# Side-chain changes in a minibinder against an ArnR1-like winged helix domain

The target was an ArnR1-like winged helix-turn-helix domain-containing protein from the archaeon Candidatus Woesearchaeota archaeon CG_4_10_14_0_8_um_filter_47_5, and the sequence used may be just one domain of it.

Target sequence: MVQKRKFTEIRELLLFSLARGQQTINSLSKSAGVNWKTTENHLIHLIGMGWVREVLHIPYVRIYELTDMGQEKVRKLQQRQPHISVDVDKLGIPNPNGA

Its site had a largely hydrophobic part, formed by strand residues Val55, Leu56, Ile58, Val61 and Ile63 and loop residues Pro59 and Tyr60. Beside that lay a more polar stretch, with Gly21, Gln22, Gln23 and Thr24 in a loop and Asn26 and Lys30 in a helix.

The 88-residue minibinder initially met the target through its helices 2 and 5.

Starting design: MREFLRIFRELYREARDPRIKRVFRLTMSALLENAIRNGPPPNGGPEELLRELDDMSFEELLEEFGKYHPPPMSEEFIDFLREFARRQ

Folding the sequences together gives this model.
């Protein structure tokens, strides 16, 4: 059995968690059920895709949020997985840039 | 270090943007989690408190964090929090 679905599932769980608003790496790790290093690696990937950005990075504290592209990605994923309901209204809250 | 706690409380209280207040709450939650995991816990066990972090207010997190020897906070970090609070 190929393990690619587990990696995609982890990334989708992280995106769904971030749909609730800004999250720490600690809460993201807990929500996805993976350790800190695995969470960080997936976040690096999601940042590279342009879906996630880092809000704050200081000792002991890393906070992330969805970009506009990330919010759109979650909307599309939610349409394909309606049993994983996230609060879509909160996708607008992390977008303070009214440009 | 009690000066840091006073400053951060003031920044939290003065912040009007709920997104900024959320960042400050999340920051305190992460700082407290680190203190619990890497320092001696208060009575009540570290595992129980770790499960409650998501339900604690900023003021509750701040009060609990003050029971530990918080890590040193750089002047640059304090200045960053001030600038972060001023974005709104």
């Amino acid at each position: 059995m190929v393990q690619k679905r587990k990696f995609t599932e982890i990334r989708e769980l992280l995106l769904f968690s971030l749909a609730r608003g800004q999250q720490t790496i600690n809460s993201l790790s807990k929500s996805a059920g993976v350790n800190w290093k695995t969470t960080e690696n997936h976040l690096i990937h999601l940042i590279g895709m342009g879906w996630v950005r880092e809000v704050l990075h200081i000792p002991y504290v890393r906070i992330y949020e969805l970009t506009d592209m990330g919010q759109e990605k979650v909307r599309k994923l939610q349409q394909r997985q309606p049993h994983i309901s996230v609060d879509v209204d909160k996708l607008g809250i992390p977008n303070p840039n009214g440009a | 270090m009690r000066e840091f706690l006073r400053i951060f409380r003031e920044l939290y209280r003065e912040a009007r943007d709920p997104r900024i207040k959320r960042v400050f709450r999340l920051t305190m939650s992460a700082l407290l989690e680190n203190a619990i995991r890497n320092g001696p816990p208060p009575n009540g066990g570290p595992e129980e408190l770790l499960r409650e972090l998501d339900d604690m207010s900023f003021e509750e997190l701040l009060e609990e964090f003050g029971k530990y020897h918080p890590p040193p906070m750089s002047e640059e970090f304090i200045d960053f929090l001030r600038e972060f609070a001023r974005r709104q």

All structures and outcomes here came from computer prediction, and none was measured in an assay. Each round made substitutions in the current lead, the best design up to that point, and was compared with it.

## Helix 2 across the target's strands

Round 1 tried Val23Asn, at a binder valine that only grazed the target's Gln22, Val55, Leu56 and Ile63. The variant came out far behind in the prediction and had no reliable bound arrangement. Three of those neighbours were hydrophobic, so the amide may have been poorly placed to find hydrogen-bond partners. Asparagine also favors helices only weakly.

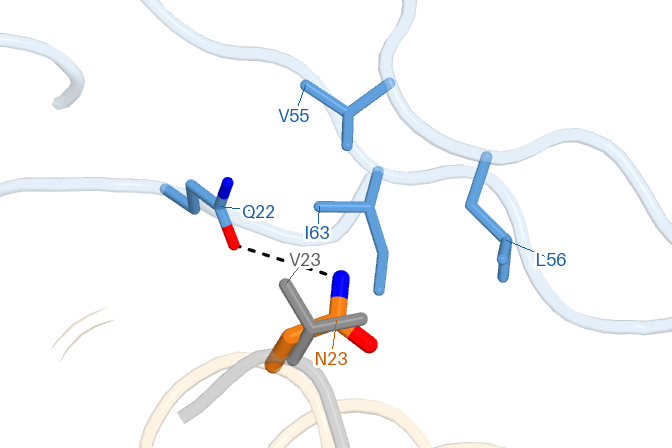
Val23Asn with the target's Gln22, Val55, Leu56 and Ile63; in the close-ups the old side chain is gray, the new one orange and the target's residues blue. Here and below, any dashes link polar atoms that lie close in one sampled model; some don't hold up in repeat predictions, and the text doesn't count them.

In round 2, Leu26Tyr replaced a binder leucine that rested against the target's Gln22, Gln23, Thr24 and Ile63. This was predicted to weaken binding greatly, and the binder could no longer be placed with confidence. A long, rigid ring probably did not fit the space that leucine had occupied.

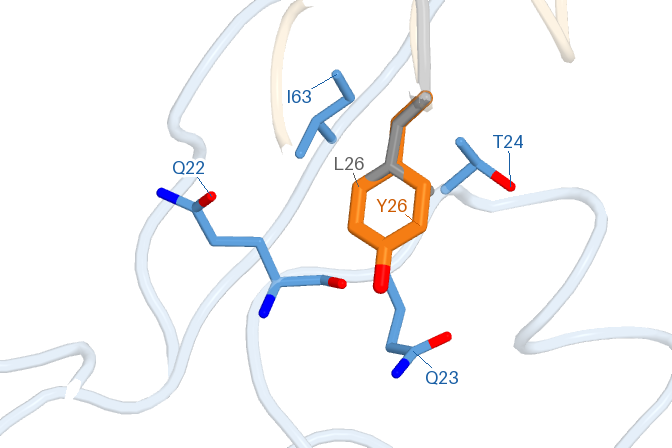
Leu26Tyr, laid onto the earlier design's pose, with the target's Gln22, Gln23, Thr24 and Ile63.

Round 3 made Ala30Leu, where the binder's methyl group lay against the target's Val61. Predicted affinity decreased sharply, with no trustworthy complex to inspect. Leucine forks close to the helix, and that shape may have been awkward so near the target's strand.

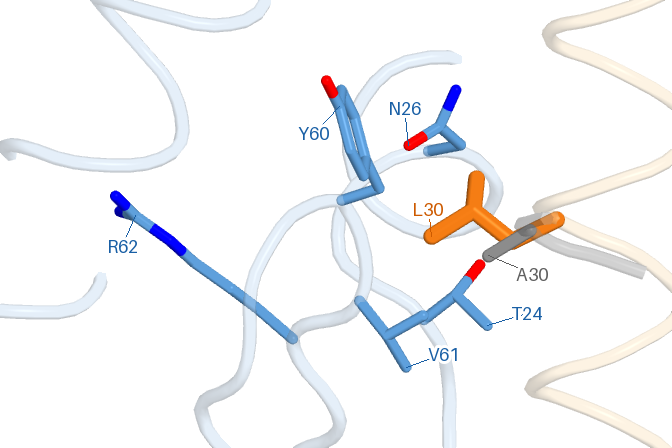
Ala30Leu with the target's Thr24, Asn26, Tyr60, Val61 and Arg62.

Round 4 combined Leu31Ala/Asn34Leu. The binder's Leu31 had touched the target's Val61, and its Asn34 the target's Tyr60. The pair gave a large predicted loss and left the binding mode uncertain. Trimming the leucine could have removed useful hydrophobic surface, but the effect of changing the asparagine could not be separated from it.

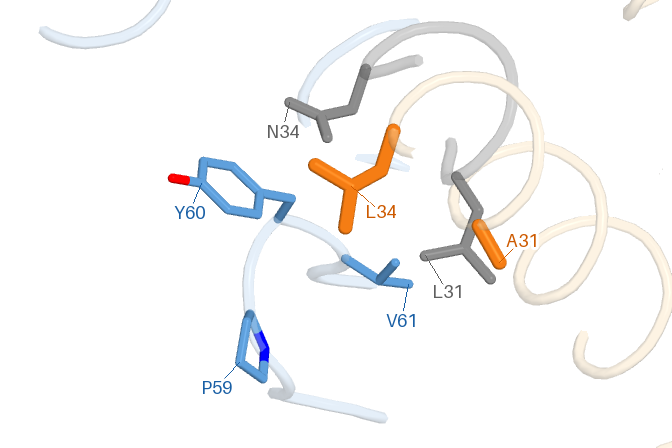
Leu31Ala/Asn34Leu with the target's Pro59, Tyr60 and Val61.

Thr27Tyr/Ala30Trp, in round 5, changed two binder residues that both leaned on the target's Val61. The design was predicted to bind much worse, and no convincing docking emerged. Two large aromatics on neighbouring helical turns plausibly crowded the strand, although either alone might have been responsible.

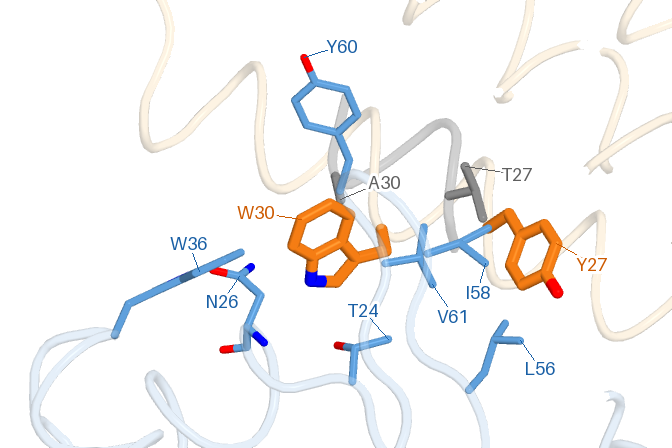
Thr27Tyr/Ala30Trp with the target's Thr24, Asn26, Trp36, Leu56, Ile58, Tyr60 and Val61.

Round 6 tested Val23Lys, at the binder valine lightly touching the target's Gln22, Val55, Leu56 and Ile63. It too fell far behind in the prediction, without a dependable pose. Lysine suits helices well, so the likelier problem shared with asparagine was a polar group in mostly greasy surroundings. The starting design remained the current lead.

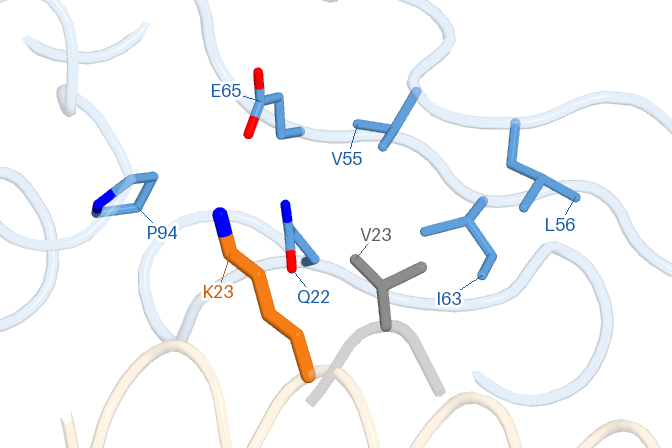
Val23Lys, laid onto the earlier design's pose, with the target's Gln22, Val55, Leu56, Ile63 and Glu65.

## Helix 5 and the loop before it

Round 7 introduced Pro72Gly in a binder loop and Ala85Leu in helix 5. Neither original residue had a steady contact with the target. The result was a predicted gain, and both substitutions were carried forward into the current lead.

The new residues made no steady target contact either, but others shifted. The binder's Phe80 left the target's Leu56 and gained Pro59, its Phe84 picked up the target's Leu56, and its Leu26 lost the target's Gln23. A more flexible loop or altered packing within the binder may have let helix 5 settle differently. Neither substitution was tested alone, so the credit belonged to the pair.

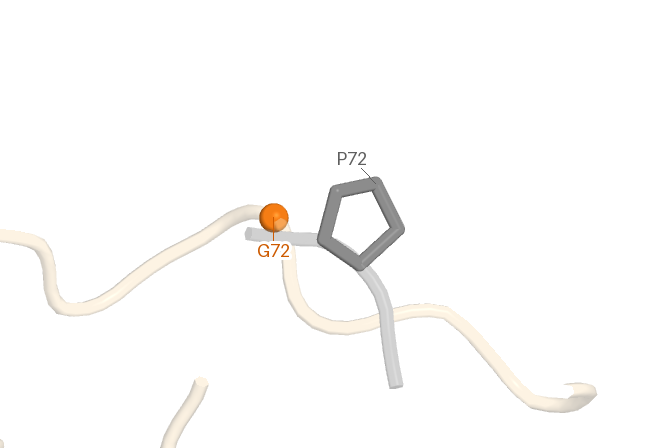
Pro72Gly, with no target residue close enough to be drawn.

## Helix 2 from Gln22 to Tyr60 of the target

Round 8 paired Val23Pro/Leu31Asp. In the current lead, the binder's Val23 lay against the target's Leu56, and its Leu31 against the target's Tyr60 and Val61. Predicted affinity decreased steeply, and the complex could not be modelled with confidence. Either change offered an explanation: proline disrupts a helix's backbone hydrogen bonds, and aspartate would have put a charge against a hydrophobic patch.

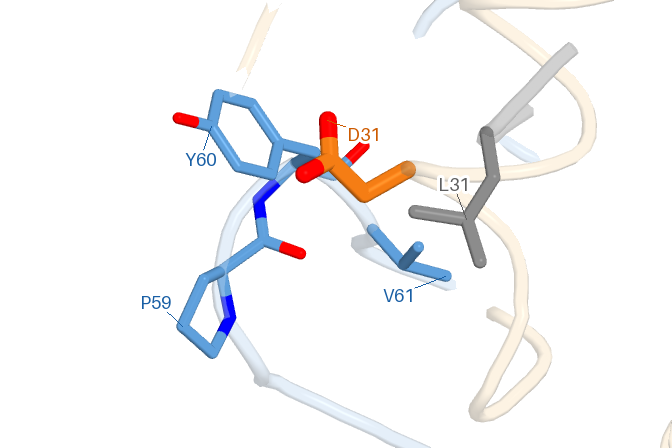
Leu31Asp, laid onto the earlier design's pose, with the target's Pro59, Tyr60 and Val61.

Round 9 changed that binder leucine alone, with Leu31Phe at the contact with the target's Tyr60 and Val61. The variant was predicted to bind much worse. Phe31 kept Val61 but lost Tyr60, and the binder's Phe80 came off the target's Pro59. The binder's Val23 and Leu26 gained the target's Ile63 and Gln23 respectively, while its Arg19 came near the target's Arg53, a like charge. The ring seemed to have nudged the whole binder into a poorer fit, which suggested that shape mattered here as well as hydrophobicity.

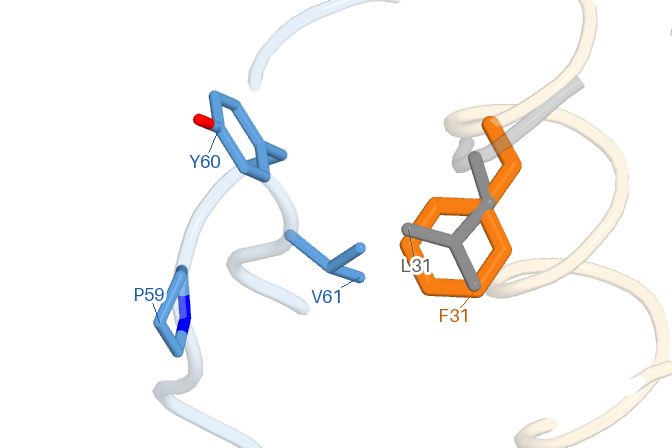
Leu31Phe with the target's Pro59, Tyr60 and Val61.

In round 10, Arg19Ala removed a binder arginine that formed a salt bridge with the target's Glu65. This was predicted to weaken binding, plainly though less severely than the preceding substitution. Ala19 only brushed the target's Gln22. The binder's Arg22 also lost its hydrogen bond to the backbone of that glutamine, and its Phe84 lost the target's Leu56. The charge pair may have helped anchor this end of helix 2.

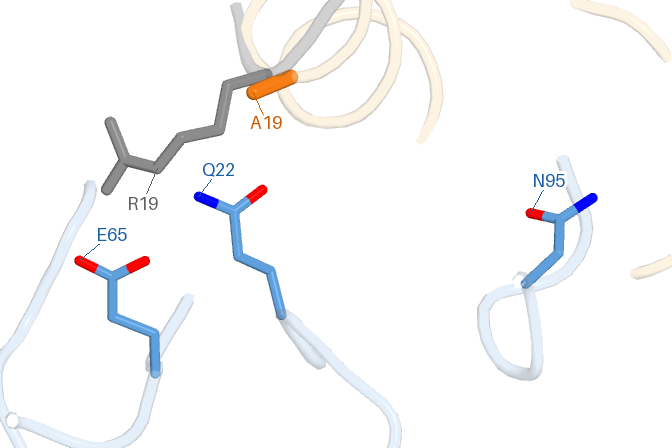
Arg19Ala with the target's Gln22, Glu65 and Asn95.

Round 11 repeated Leu26Tyr on the current lead, where the binder's leucine touched the target's Gln22, Thr24 and Ile63. Again there was a large predicted loss and no credible bound structure. The changes from round 7 had apparently made no room for the ring.

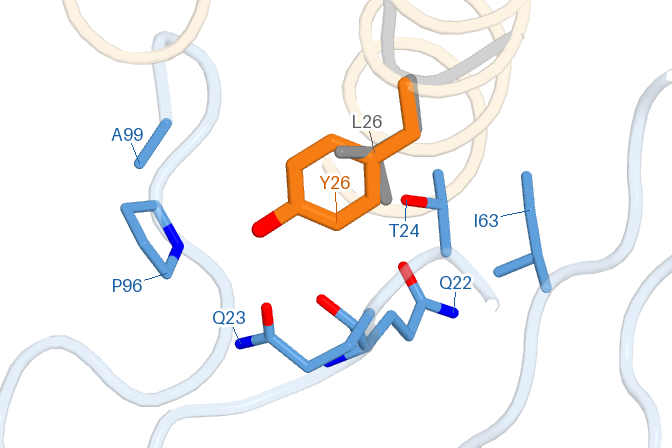
Leu26Tyr, laid onto the earlier design's pose, with the target's Gln22, Gln23, Thr24 and Ile63.

## Helices 2 and 5 around the target's loops

Round 12 made Arg22His/Phe77Ser. The binder's Arg22 had hydrogen-bonded to the backbone of the target's Gln22, and its Phe77 had rested on the target's Ile58. The prediction was essentially unchanged, and the current lead stayed in place.

His22 just reached the target's Gln22, and Ser77 only skimmed the target's Ile58 and Pro59. The binder's Val23 gained the target's Val55, while its Phe80 lost the target's Pro59. Neither the hydrogen bond nor the ring at position 77 appeared essential, though the two substitutions could have offset each other.

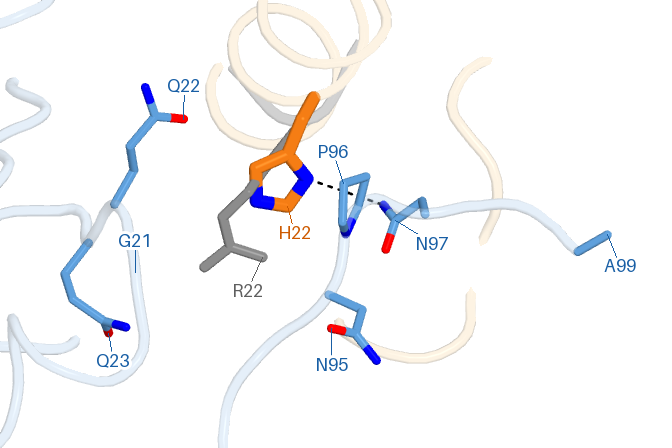
Arg22His with the target's Gly21, Gln22, Gln23, Asn95 and Pro96.

Round 13 tried Leu31Lys at the binder leucine lying on the target's Tyr60 and Val61. It came out far behind in the prediction, with no well-defined placement on the target. Lysine's hydrocarbon stem was probably a poor stand-in for a branched leucine, and its charge would have been costly to bury.

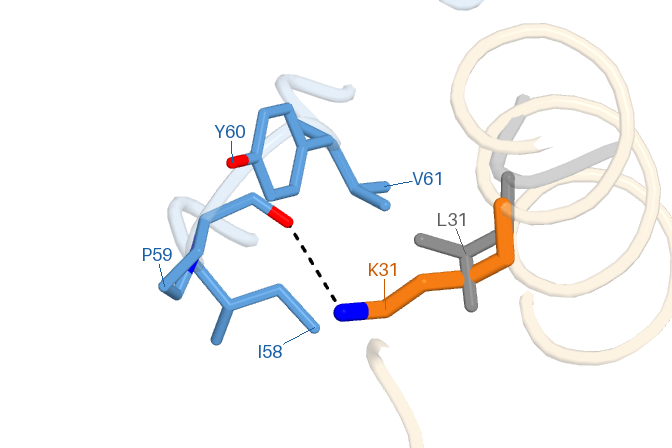
Leu31Lys with the target's Ile58, Pro59, Tyr60 and Val61.

Round 14 brought Pro18Phe/Ala30Met. The binder's Pro18 had no steady target contact, and its Ala30 touched the target's Val61. Predicted affinity stayed about level, and the pair was not kept.

Phe18 likewise made no steady contact. Met30 spread across the target's Thr24, Asn26, Tyr60 and Val61, while the binder's Asn34 lost the target's Tyr60. An unbranched, flexible chain may have threaded into space that leucine could not use. Position 30 could therefore hold something larger than alanine, at least in this pairing, but the wider contact brought no predicted gain.

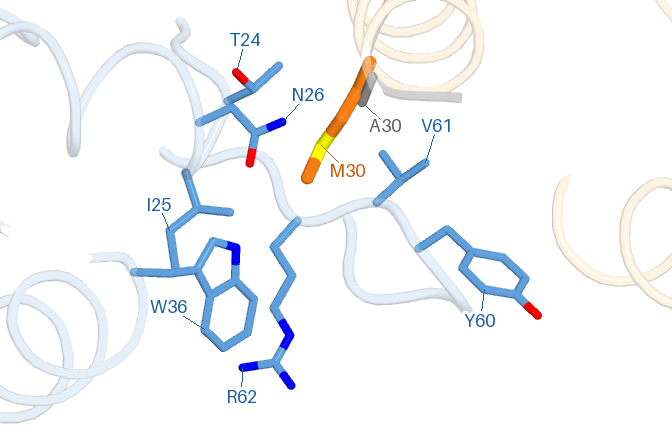
Ala30Met with the target's Thr24, Asn26, Tyr60 and Val61.

In round 15, Ala30Leu/Glu33Lys replaced the binder alanine against the target's Val61 and the binder glutamate against the target's Asn26. The pair was predicted to weaken binding greatly and yielded no reliable complex. Ala30Leu had done the same alone on the starting design, so it may have been sufficient here, and little could be concluded about the charge reversal.

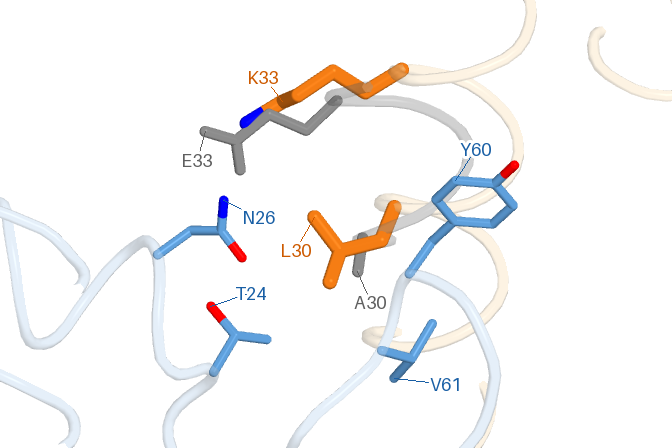
Ala30Leu/Glu33Lys with the target's Thr24, Asn26, Tyr60 and Val61.

Round 16 tested Phe80His, at a helix 5 residue of the binder that lay against the target's Ile58 and Pro59. Predicted affinity increased greatly, and this variant became the current lead. His80 touched the same two target residues, so the contacts did not explain the gain. One possibility was that a smaller, more polar ring suited a partly exposed spot while still offering a flat face for packing.

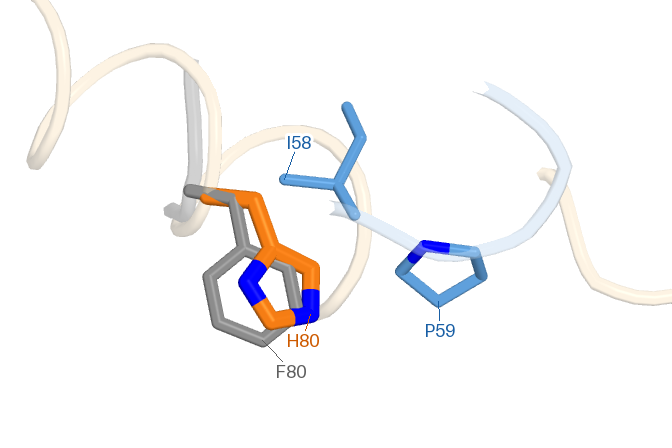
Phe80His with the target's Ile58 and Pro59.

Round 17 made Leu26Gln, where the binder's leucine sat against the target's Gln22, Thr24 and Ile63. The variant was predicted to bind far worse. Gln26 retained only the target's Thr24. The binder's Val23 gained the target's Gln22, but its Leu31 lost the target's Tyr60. Despite the polar neighbours, this position seemed to need a compact hydrophobic group that reached the target's Ile63, which would also fit the results with tyrosine.

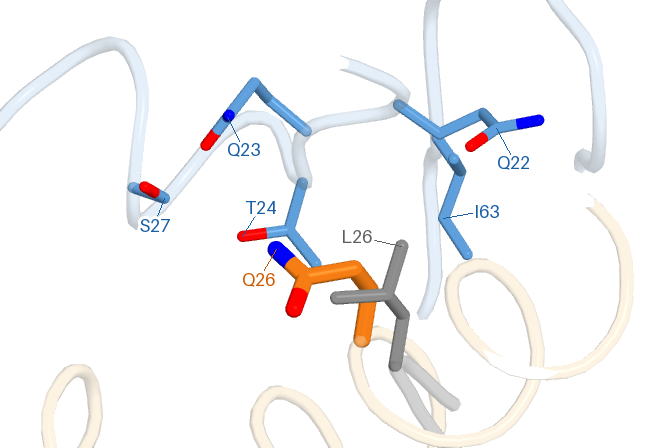
Leu26Gln with the target's Gln22, Gln23, Thr24, Ser27 and Ile63.

## The whole interface

The best design overall came from round 16 and carried Pro72Gly/Phe80His/Ala85Leu. It came out far ahead of the start in the prediction, with a confidently modelled interface.

Final design: MREFLRIFRELYREARDPRIKRVFRLTMSALLENAIRNGPPPNGGPEELLRELDDMSFEELLEEFGKYHPPGMSEEFIDHLREFLRRQ

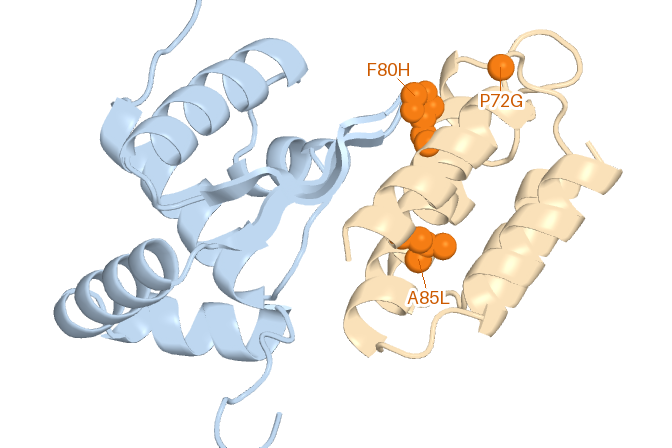
The whole final complex, with the target in pale blue, the binder in pale orange and the side chains that differ from the start as orange spheres.

The predictions favored keeping the hydrophobic face of binder helix 2 as it began. Leu26 covered the target's Gln22, Thr24 and Ile63, Thr27 and Ala30 met the target's Val61, and Leu31 bridged the target's Tyr60 and Val61. Leucine was preferred to every alternative tried at binder positions 26 and 31, as was valine at 23. Position 30 suited alanine and, in one pairing, tolerated methionine.

At the polar margin, the predictions favored keeping the binder's Arg19, although its salt bridge to the target's Glu65 was not among the final design's contacts. The binder's Arg22 hydrogen-bonded to the backbone of the target's Gln22 but looked replaceable. The binder's Glu33 touched the target's Asn26, and its Arg37 sat near the target's like-charged Lys30, an untested pairing.

On the other side, the binder's Met73 lay on the target's Tyr60, its Phe77 and His80 on Ile58 and Pro59, and its Phe84 on Val55 and Leu56. Here the predictions favored histidine over phenylalanine at 80, along with the Gly72/Leu85 pair away from the contact surface. They argued against polar or charged side chains at binder positions 23, 26 and 31, aromatic rings at 26 or 31, leucine at 30, and large aromatics at 27 and 30 together.